Researcher: This site on a clan AA aspartic protease from a Bacteroidales bacterium mixes lysines and acidic residues with a little hydrophobic surface. A binder has to cover it without stranding polar groups that water would otherwise satisfy. Ours is a nanobody, numbered sequentially along its chain.

The target is: MIVKIPFQIIELESQSYHIVVDGKVDGIKLAFIIDTGASRTIIDKCYAEKLEKLPFGTETPMATGLSAEQIPVELYNISLLKLKDVPFKDVQVLTADLNPINEVYSKITGKKIGGLIGCDFLMKNIKTIDFKGKCLKVSKEK

The starting nanobody is: DVQLQASGGGSVQAGGSLRLSCVASQNLSSFDMVGWYRQVPGSQRERVALIVDDILIYAGSVEGRFTISRDNAKNSIYLQMNNLKPEDSAVYYCRALRYGVYWGQGTQVTVSS

Modeller: All the structures and outcomes here are computed, with no measurement behind them. Each mutant is compared with the parent, meaning the best design so far.

Researcher: Is L56R/I57S, in CDR2, a favourable change?

Modeller: No, it is predicted to be very unfavourable. The parent's Ile57 rests against target Ser79 and Leu80, while Leu56 grazes target Lys89. The mutant has no reliable docking position. Serine gives up hydrophobic surface and arginine brings positive charge near a lysine, so either could be responsible.

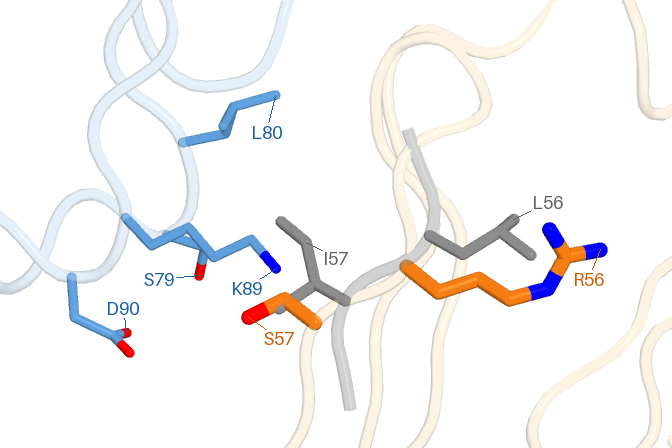
L56R/I57S by target Ser79, Leu80, Lys89 and Asp90, with old side chains gray, new ones orange and target residues blue. The close-ups each come from a single predicted structure, whose polar contacts are dashed; the text follows the consensus of the predictions, so the two can differ.

Researcher: Is D53N, also in CDR2, a stronger or weaker binder than the parent?

Modeller: Much weaker, by prediction. Asp53 forms salt bridges with target Lys24 and Lys82, and with asparagine the complex can't be placed with confidence. The side chains are nearly the same size, so the negative charge is probably what matters.

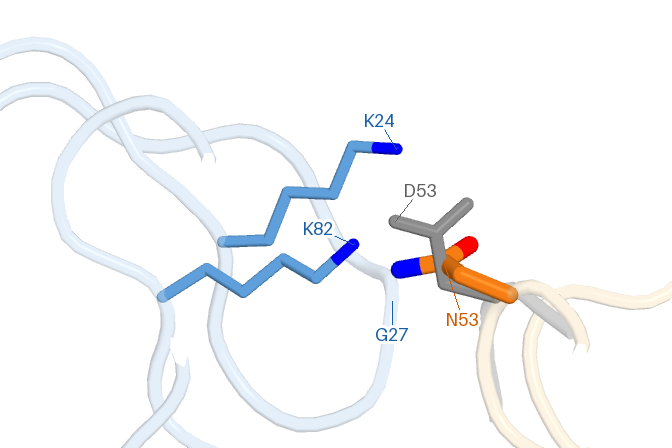
D53N laid onto the parent's pose, with target Lys24, Gly27 and Lys82.

Researcher: Which way does affinity move with I57V/L97F?

Modeller: Downward, in the model. In CDR3, Phe97 lies against target Ile28 and Lys50 as leucine does. Val57 only brushes target Ser79 and Lys89, losing isoleucine's packing. Binder Leu56 gains a backbone hydrogen bond to target Lys89, while binder Tyr99 loses its own to target Lys50. The cost can't be assigned to either edit.

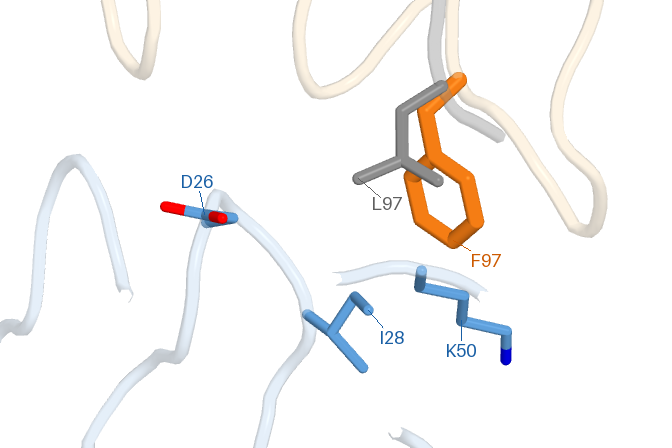
L97F with target Asp26, Ile28 and Lys50.

Researcher: Does V52F/R98L favour binding?

Modeller: No, the prediction is strongly unfavourable, with no dependable pose. In the parent, Val52 of CDR2 nestles against target Asp26 and Leu80, and Arg98 of CDR3 hardly reaches target Lys50. A phenyl ring may be too bulky for valine's place, though that edit isn't tested alone.

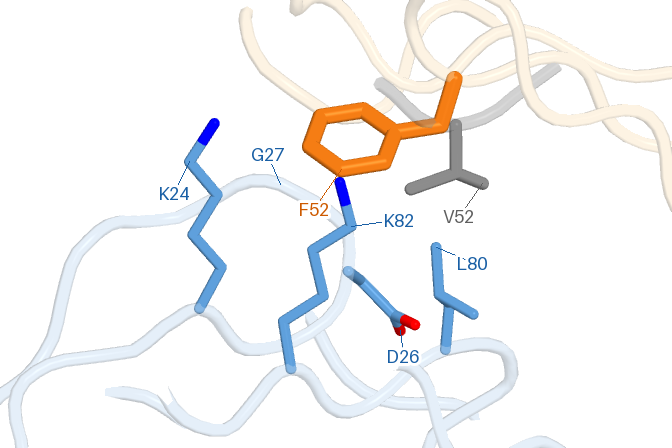
V52F laid onto the parent's pose, with target Lys24, Asp26, Gly27, Leu80 and Lys82.

Researcher: How does D32H/I57S compare with the parent?

Modeller: It is predicted to bind far more weakly. Asp32, in CDR1, sits against target Gly27 in the parent, but the mutant finds no convincing placement. Serine again removes the hydrocarbon that Ile57 offers target Leu80, which makes it a suspect without clearing histidine.

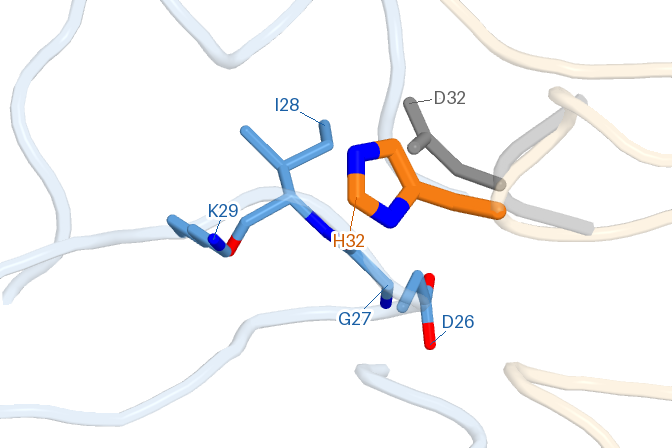
D32H laid onto the parent's pose, with target Asp26, Gly27, Ile28 and Lys29.

Researcher: Where does D32Y/L56Q take the affinity?

Modeller: Sharply downward, as computed. Tyr32 covers target Gly27 and reaches Ile28 too, while Gln56 skims target Lys89 just as leucine does. But the nanobody shifts, and its Leu97 loses contact with Ile28. The ring may win its new contact at the expense of the overall fit.

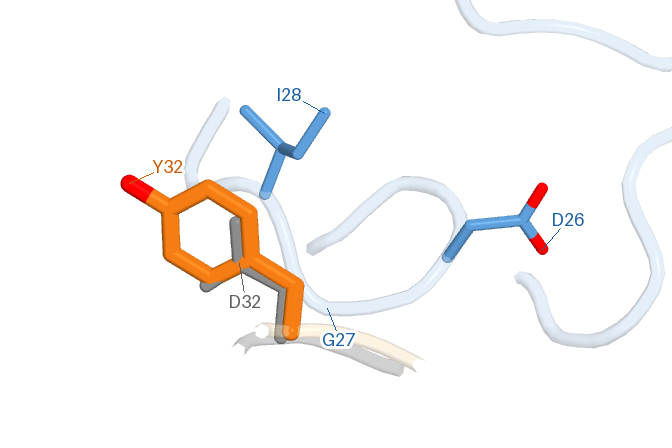
D32Y with target Asp26, Gly27 and Ile28.

Researcher: Is V52S/V101P favourable?

Modeller: No, it is expected to be highly unfavourable, and its pose is uncertain. Serine takes away the hydrophobic surface that Val52 presents to target Asp26 and Leu80. Proline replaces Val101, which leans on target Lys50, and restricts the CDR3 backbone. Either could undo the fit.

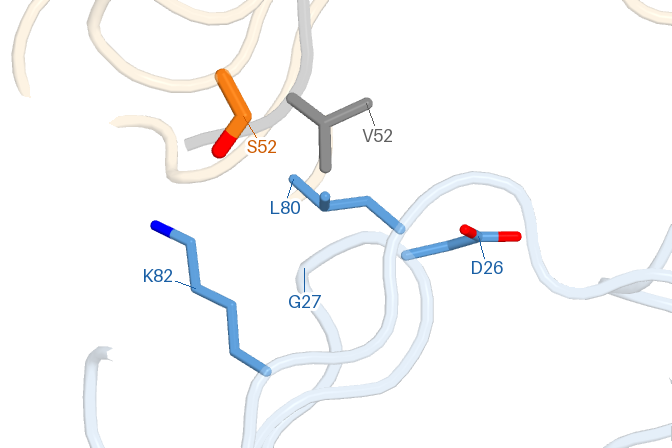
V52S with target Asp26, Gly27, Leu80 and Lys82.

Researcher: Is I57Y stronger or weaker?

Modeller: Weaker, the model says. Tyrosine lies against target Lys89 instead of Ser79 and Leu80. Framework Arg47 gains a salt bridge with target Glu52, but binder Tyr99 loses its backbone hydrogen bond to target Lys50. The ring seems a poor match for the spot that a branched aliphatic side chain fills.

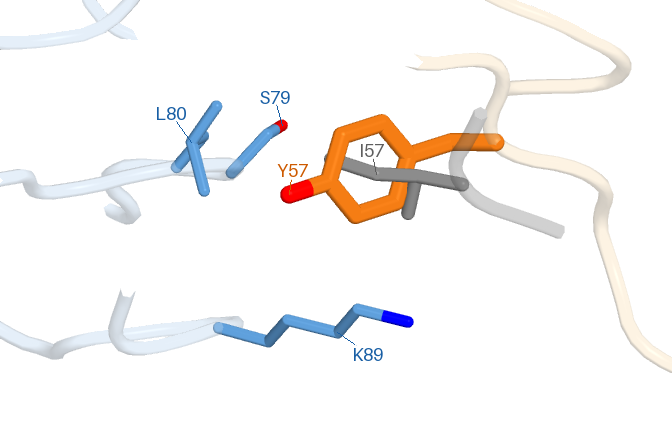
I57Y with target Ser79, Leu80 and Lys89.

Researcher: Which direction does affinity go with M33N, in CDR1?

Modeller: Upward, in the prediction. Methionine simply rests on target Asp26, whereas asparagine hydrogen-bonds to its backbone. Binder Arg47 also gains a backbone hydrogen bond to target Glu52, although binder Asp32 loosens from target Gly27. An amide plausibly suits this loop by satisfying an exposed backbone group. This mutant becomes the parent.

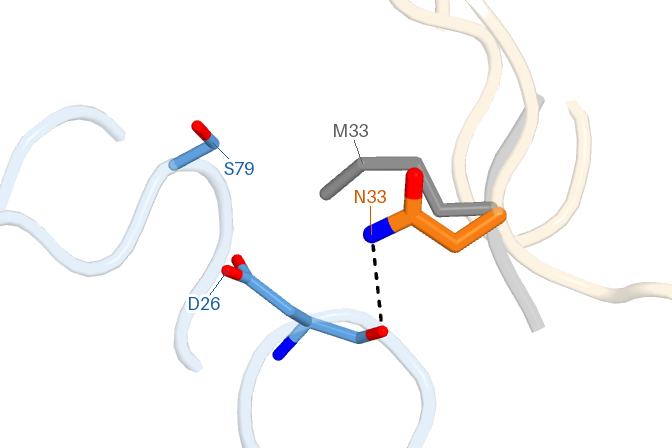
M33N with target Asp26 and Ser79.

Researcher: Is L56W/R95W a favourable change?

Modeller: No, it is modelled as very unfavourable, with no trustworthy pose. The parent's Arg95, in CDR3, hydrogen-bonds to the backbone of target Lys50, and Leu56 just grazes target Lys89. Tryptophan can't reproduce arginine's flexible reach, but the added bulk at either position may also hurt.

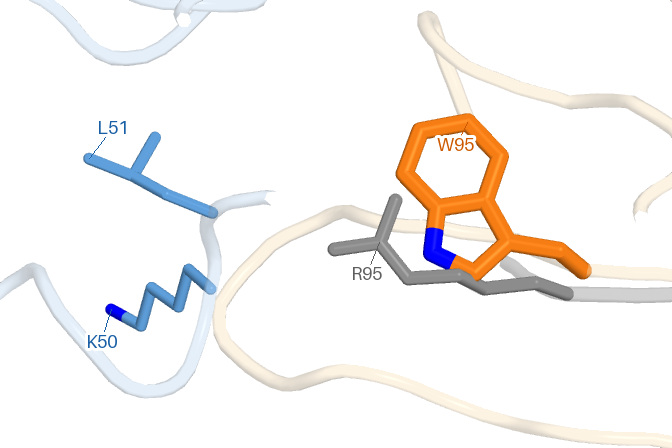
R95W with target Lys50 and Leu51.

Researcher: Does D32E/N33Q bind more strongly or more weakly than this parent?

Modeller: More weakly, by prediction. Each side chain grows by a methylene. Gln33 keeps the hydrogen bond to the backbone of target Asp26, and Glu32 makes closer contact with target Gly27 than aspartate does. The contacts don't explain the loss, though longer side chains may cost more to hold still.

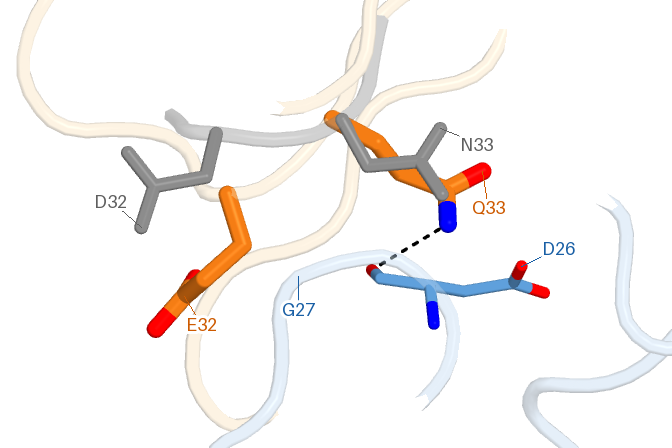
D32E/N33Q with target Asp26 and Gly27.

Researcher: What does D32N/D54G do to affinity?

Modeller: The computed affinity rises. Where Asp32 only grazes target Gly27, Asn32 settles against it and hydrogen-bonds to its backbone. An amide can donate a hydrogen bond, which a carboxylate cannot. Position 54, in CDR2, has no lasting target contact before or after, but glycine could alter the loop, so the credit stays with the pair. Both edits join the parent.

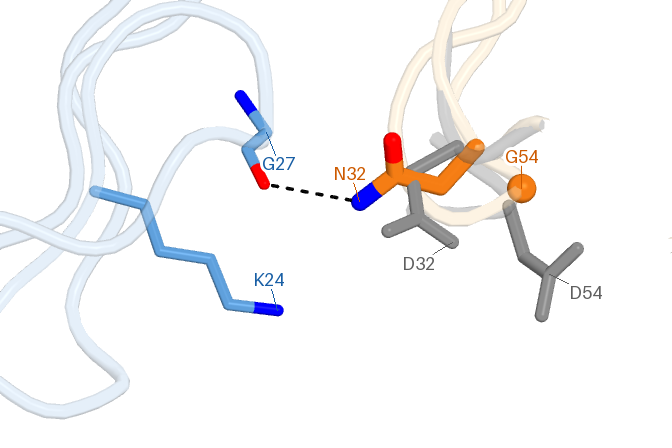
D32N/D54G with target Lys24 and Gly27.

Researcher: Does I57V/R98L favour binding?

Modeller: Yes, it is predicted to be favourable. This time Val57 keeps isoleucine's packing against target Ser79 and Leu80, and binder Leu56 gains a backbone hydrogen bond to target Lys89. Leu98 gives up arginine's faint contact with target Ile28 and Lys50. Valine's earlier showing came with a different parent and partner edit, either of which might explain the contrast. Both edits are carried forward.

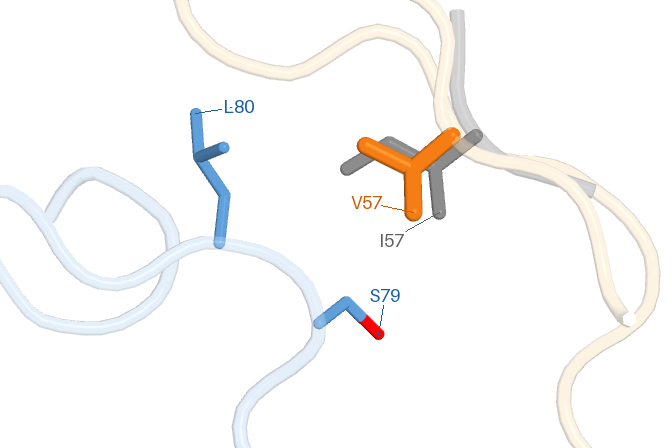
I57V with target Ser79 and Leu80.

Researcher: Is Y99D, in CDR3, stronger or weaker?

Modeller: Neither; its predicted binding is about on par. In this parent Tyr99 only skims target Lys50, and aspartate does the same, forming no salt bridge. The side chain seems to matter little here, and the parent stays.

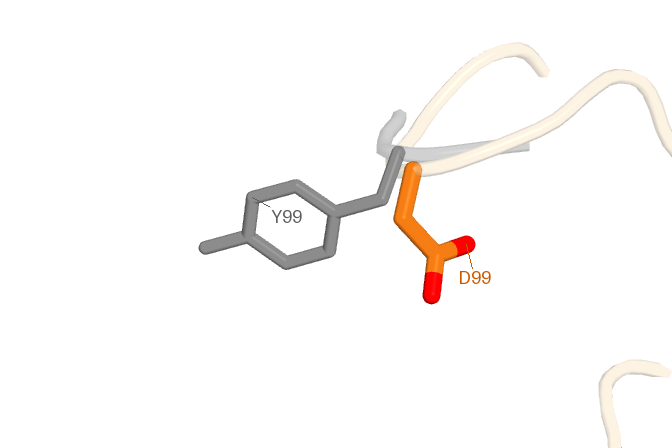
Y99D, with no target residue near enough to be drawn.

Researcher: Which way does affinity move with N32M/V57I?

Modeller: Steeply downward, in the model. Met32 loses both the packing and the backbone hydrogen bond that asparagine has with target Gly27. Ile57 still meets target Ser79 and Leu80, but binder Leu56 loses its hydrogen bond to target Lys89, and binder Arg47 no longer rests on target Glu52. Methionine has no side-chain donor, which probably accounts for part of the drop.

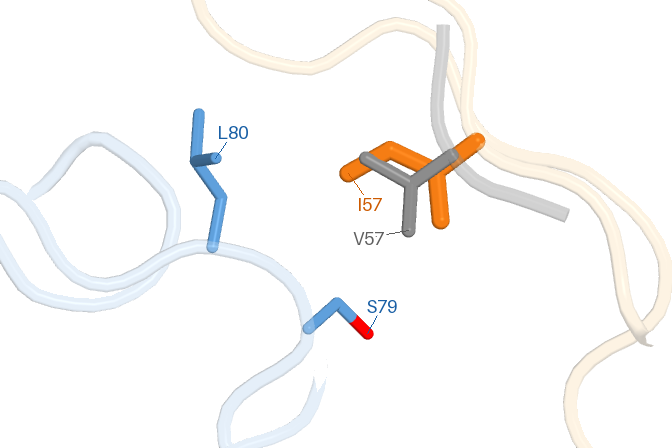
V57I with target Ser79 and Leu80.

Researcher: Is L56Q/R95W favourable?

Modeller: No, it is predicted to be strongly unfavourable, and no clear pose emerges. The parent's Leu56 bonds to target Lys89 through the backbone, which glutamine could in principle preserve. Tryptophan removes the arginine that bonds to the backbone of target Lys50. That looks the likelier cause, but Gln56 also appears in an earlier poor mutant.

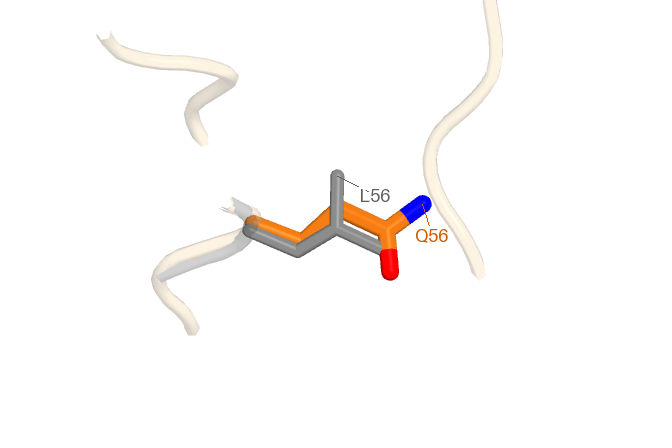
L56Q laid onto the parent's pose, with no target residue near enough to be drawn.

Researcher: Is V57I alone stronger or weaker than the parent?

Modeller: Weaker, as modelled. Both side chains lie against target Ser79 and Leu80, but with isoleucine the backbone hydrogen bond from binder Leu56 to target Lys89 disappears. Valine's smaller size may let the neighbouring backbone come closer. This isolates a benefit of Val57 in this parent, and the larger drop with N32M/V57I points to a separate cost for Met32.

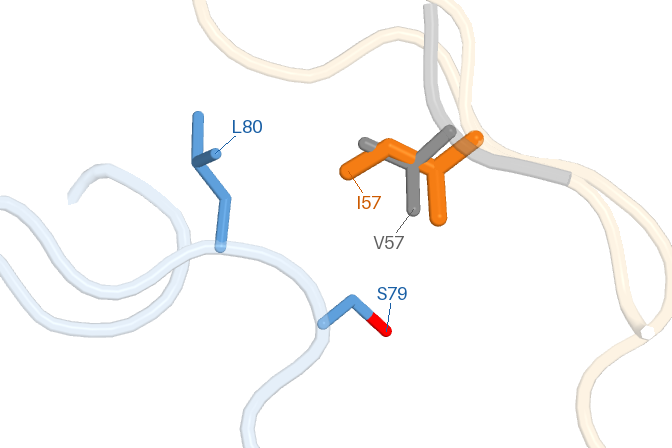
V57I with target Ser79 and Leu80.

Researcher: Where does affinity go with R95I/L97D?

Modeller: Far downward, by prediction, with no reliable placement. Isoleucine can't replace the hydrogen bond from Arg95 to the backbone of target Lys50. Aspartate puts a charge where Leu97 covers target Ile28 and Lys50, and burying it would probably be costly. The effects can't be separated.

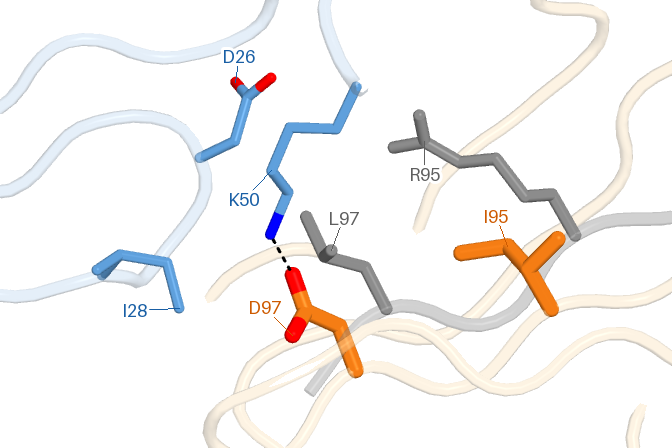
R95I/L97D with target Asp26, Ile28 and Lys50.

Researcher: Which design comes out best overall?

Modeller: The one carrying D32N/M33N/D54G/I57V/R98L. It is predicted to bind far better than the start, with a confidently modelled interface.

Its sequence is: DVQLQASGGGSVQAGGSLRLSCVASQNLSSFNNVGWYRQVPGSQRERVALIVDGILVYAGSVEGRFTISRDNAKNSIYLQMNNLKPEDSAVYYCRALLYGVYWGQGTQVTVSS

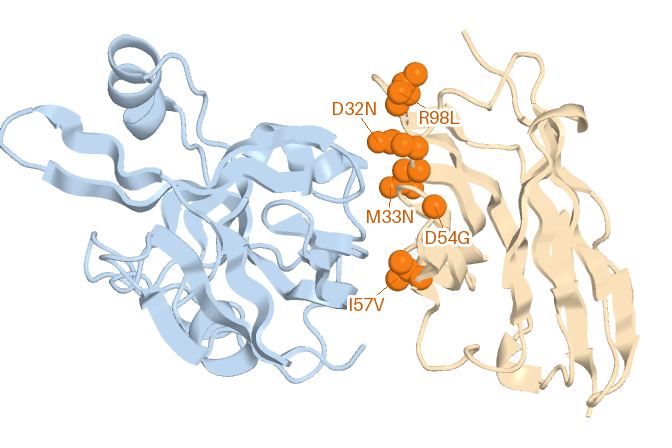
The final complex, with the target pale blue, the binder pale orange and side chains that differ from the start as orange spheres.

Researcher: So what does this target want from a binder?

Modeller: The predictions favour short amides at binder positions 32 and 33, hydrogen-bonding to the backbone of target Gly27 and Asp26. They favour a negative charge at 53, between target Lys24 and Lys82. At 57 they favour valine, which covers target Ser79 and Leu80 while the backbone of binder Leu56 bonds to target Lys89. Those choices, apart from glycine and leucine carried along at 54 and 98, have the clearest support from the mutants.

Aliphatic side chains complete the packing, with binder Val52 and Ile55 on target Leu80, and Leu97 and Val101 on target Lys50, Leu97 also covering Ile28. Binder Arg95 holds the backbone of Lys50. Every mutant that changes 52, 95 or 97 fares worse, though always with another edit alongside. The framework contributes too, untested by any edit: Arg47 engages target Glu52, Ser79 and Asp90, Tyr37 meets target Glu52, and Gln44 meets target Lys53.

The predictions argue against neutralising Asp53 or putting tyrosine at 57. Less directly, they discourage serine at 57, long or bulky side chains at 32, and replacing Arg95. Position 99 tolerates aspartate, but placing that charge near a target lysine brings no predicted gain.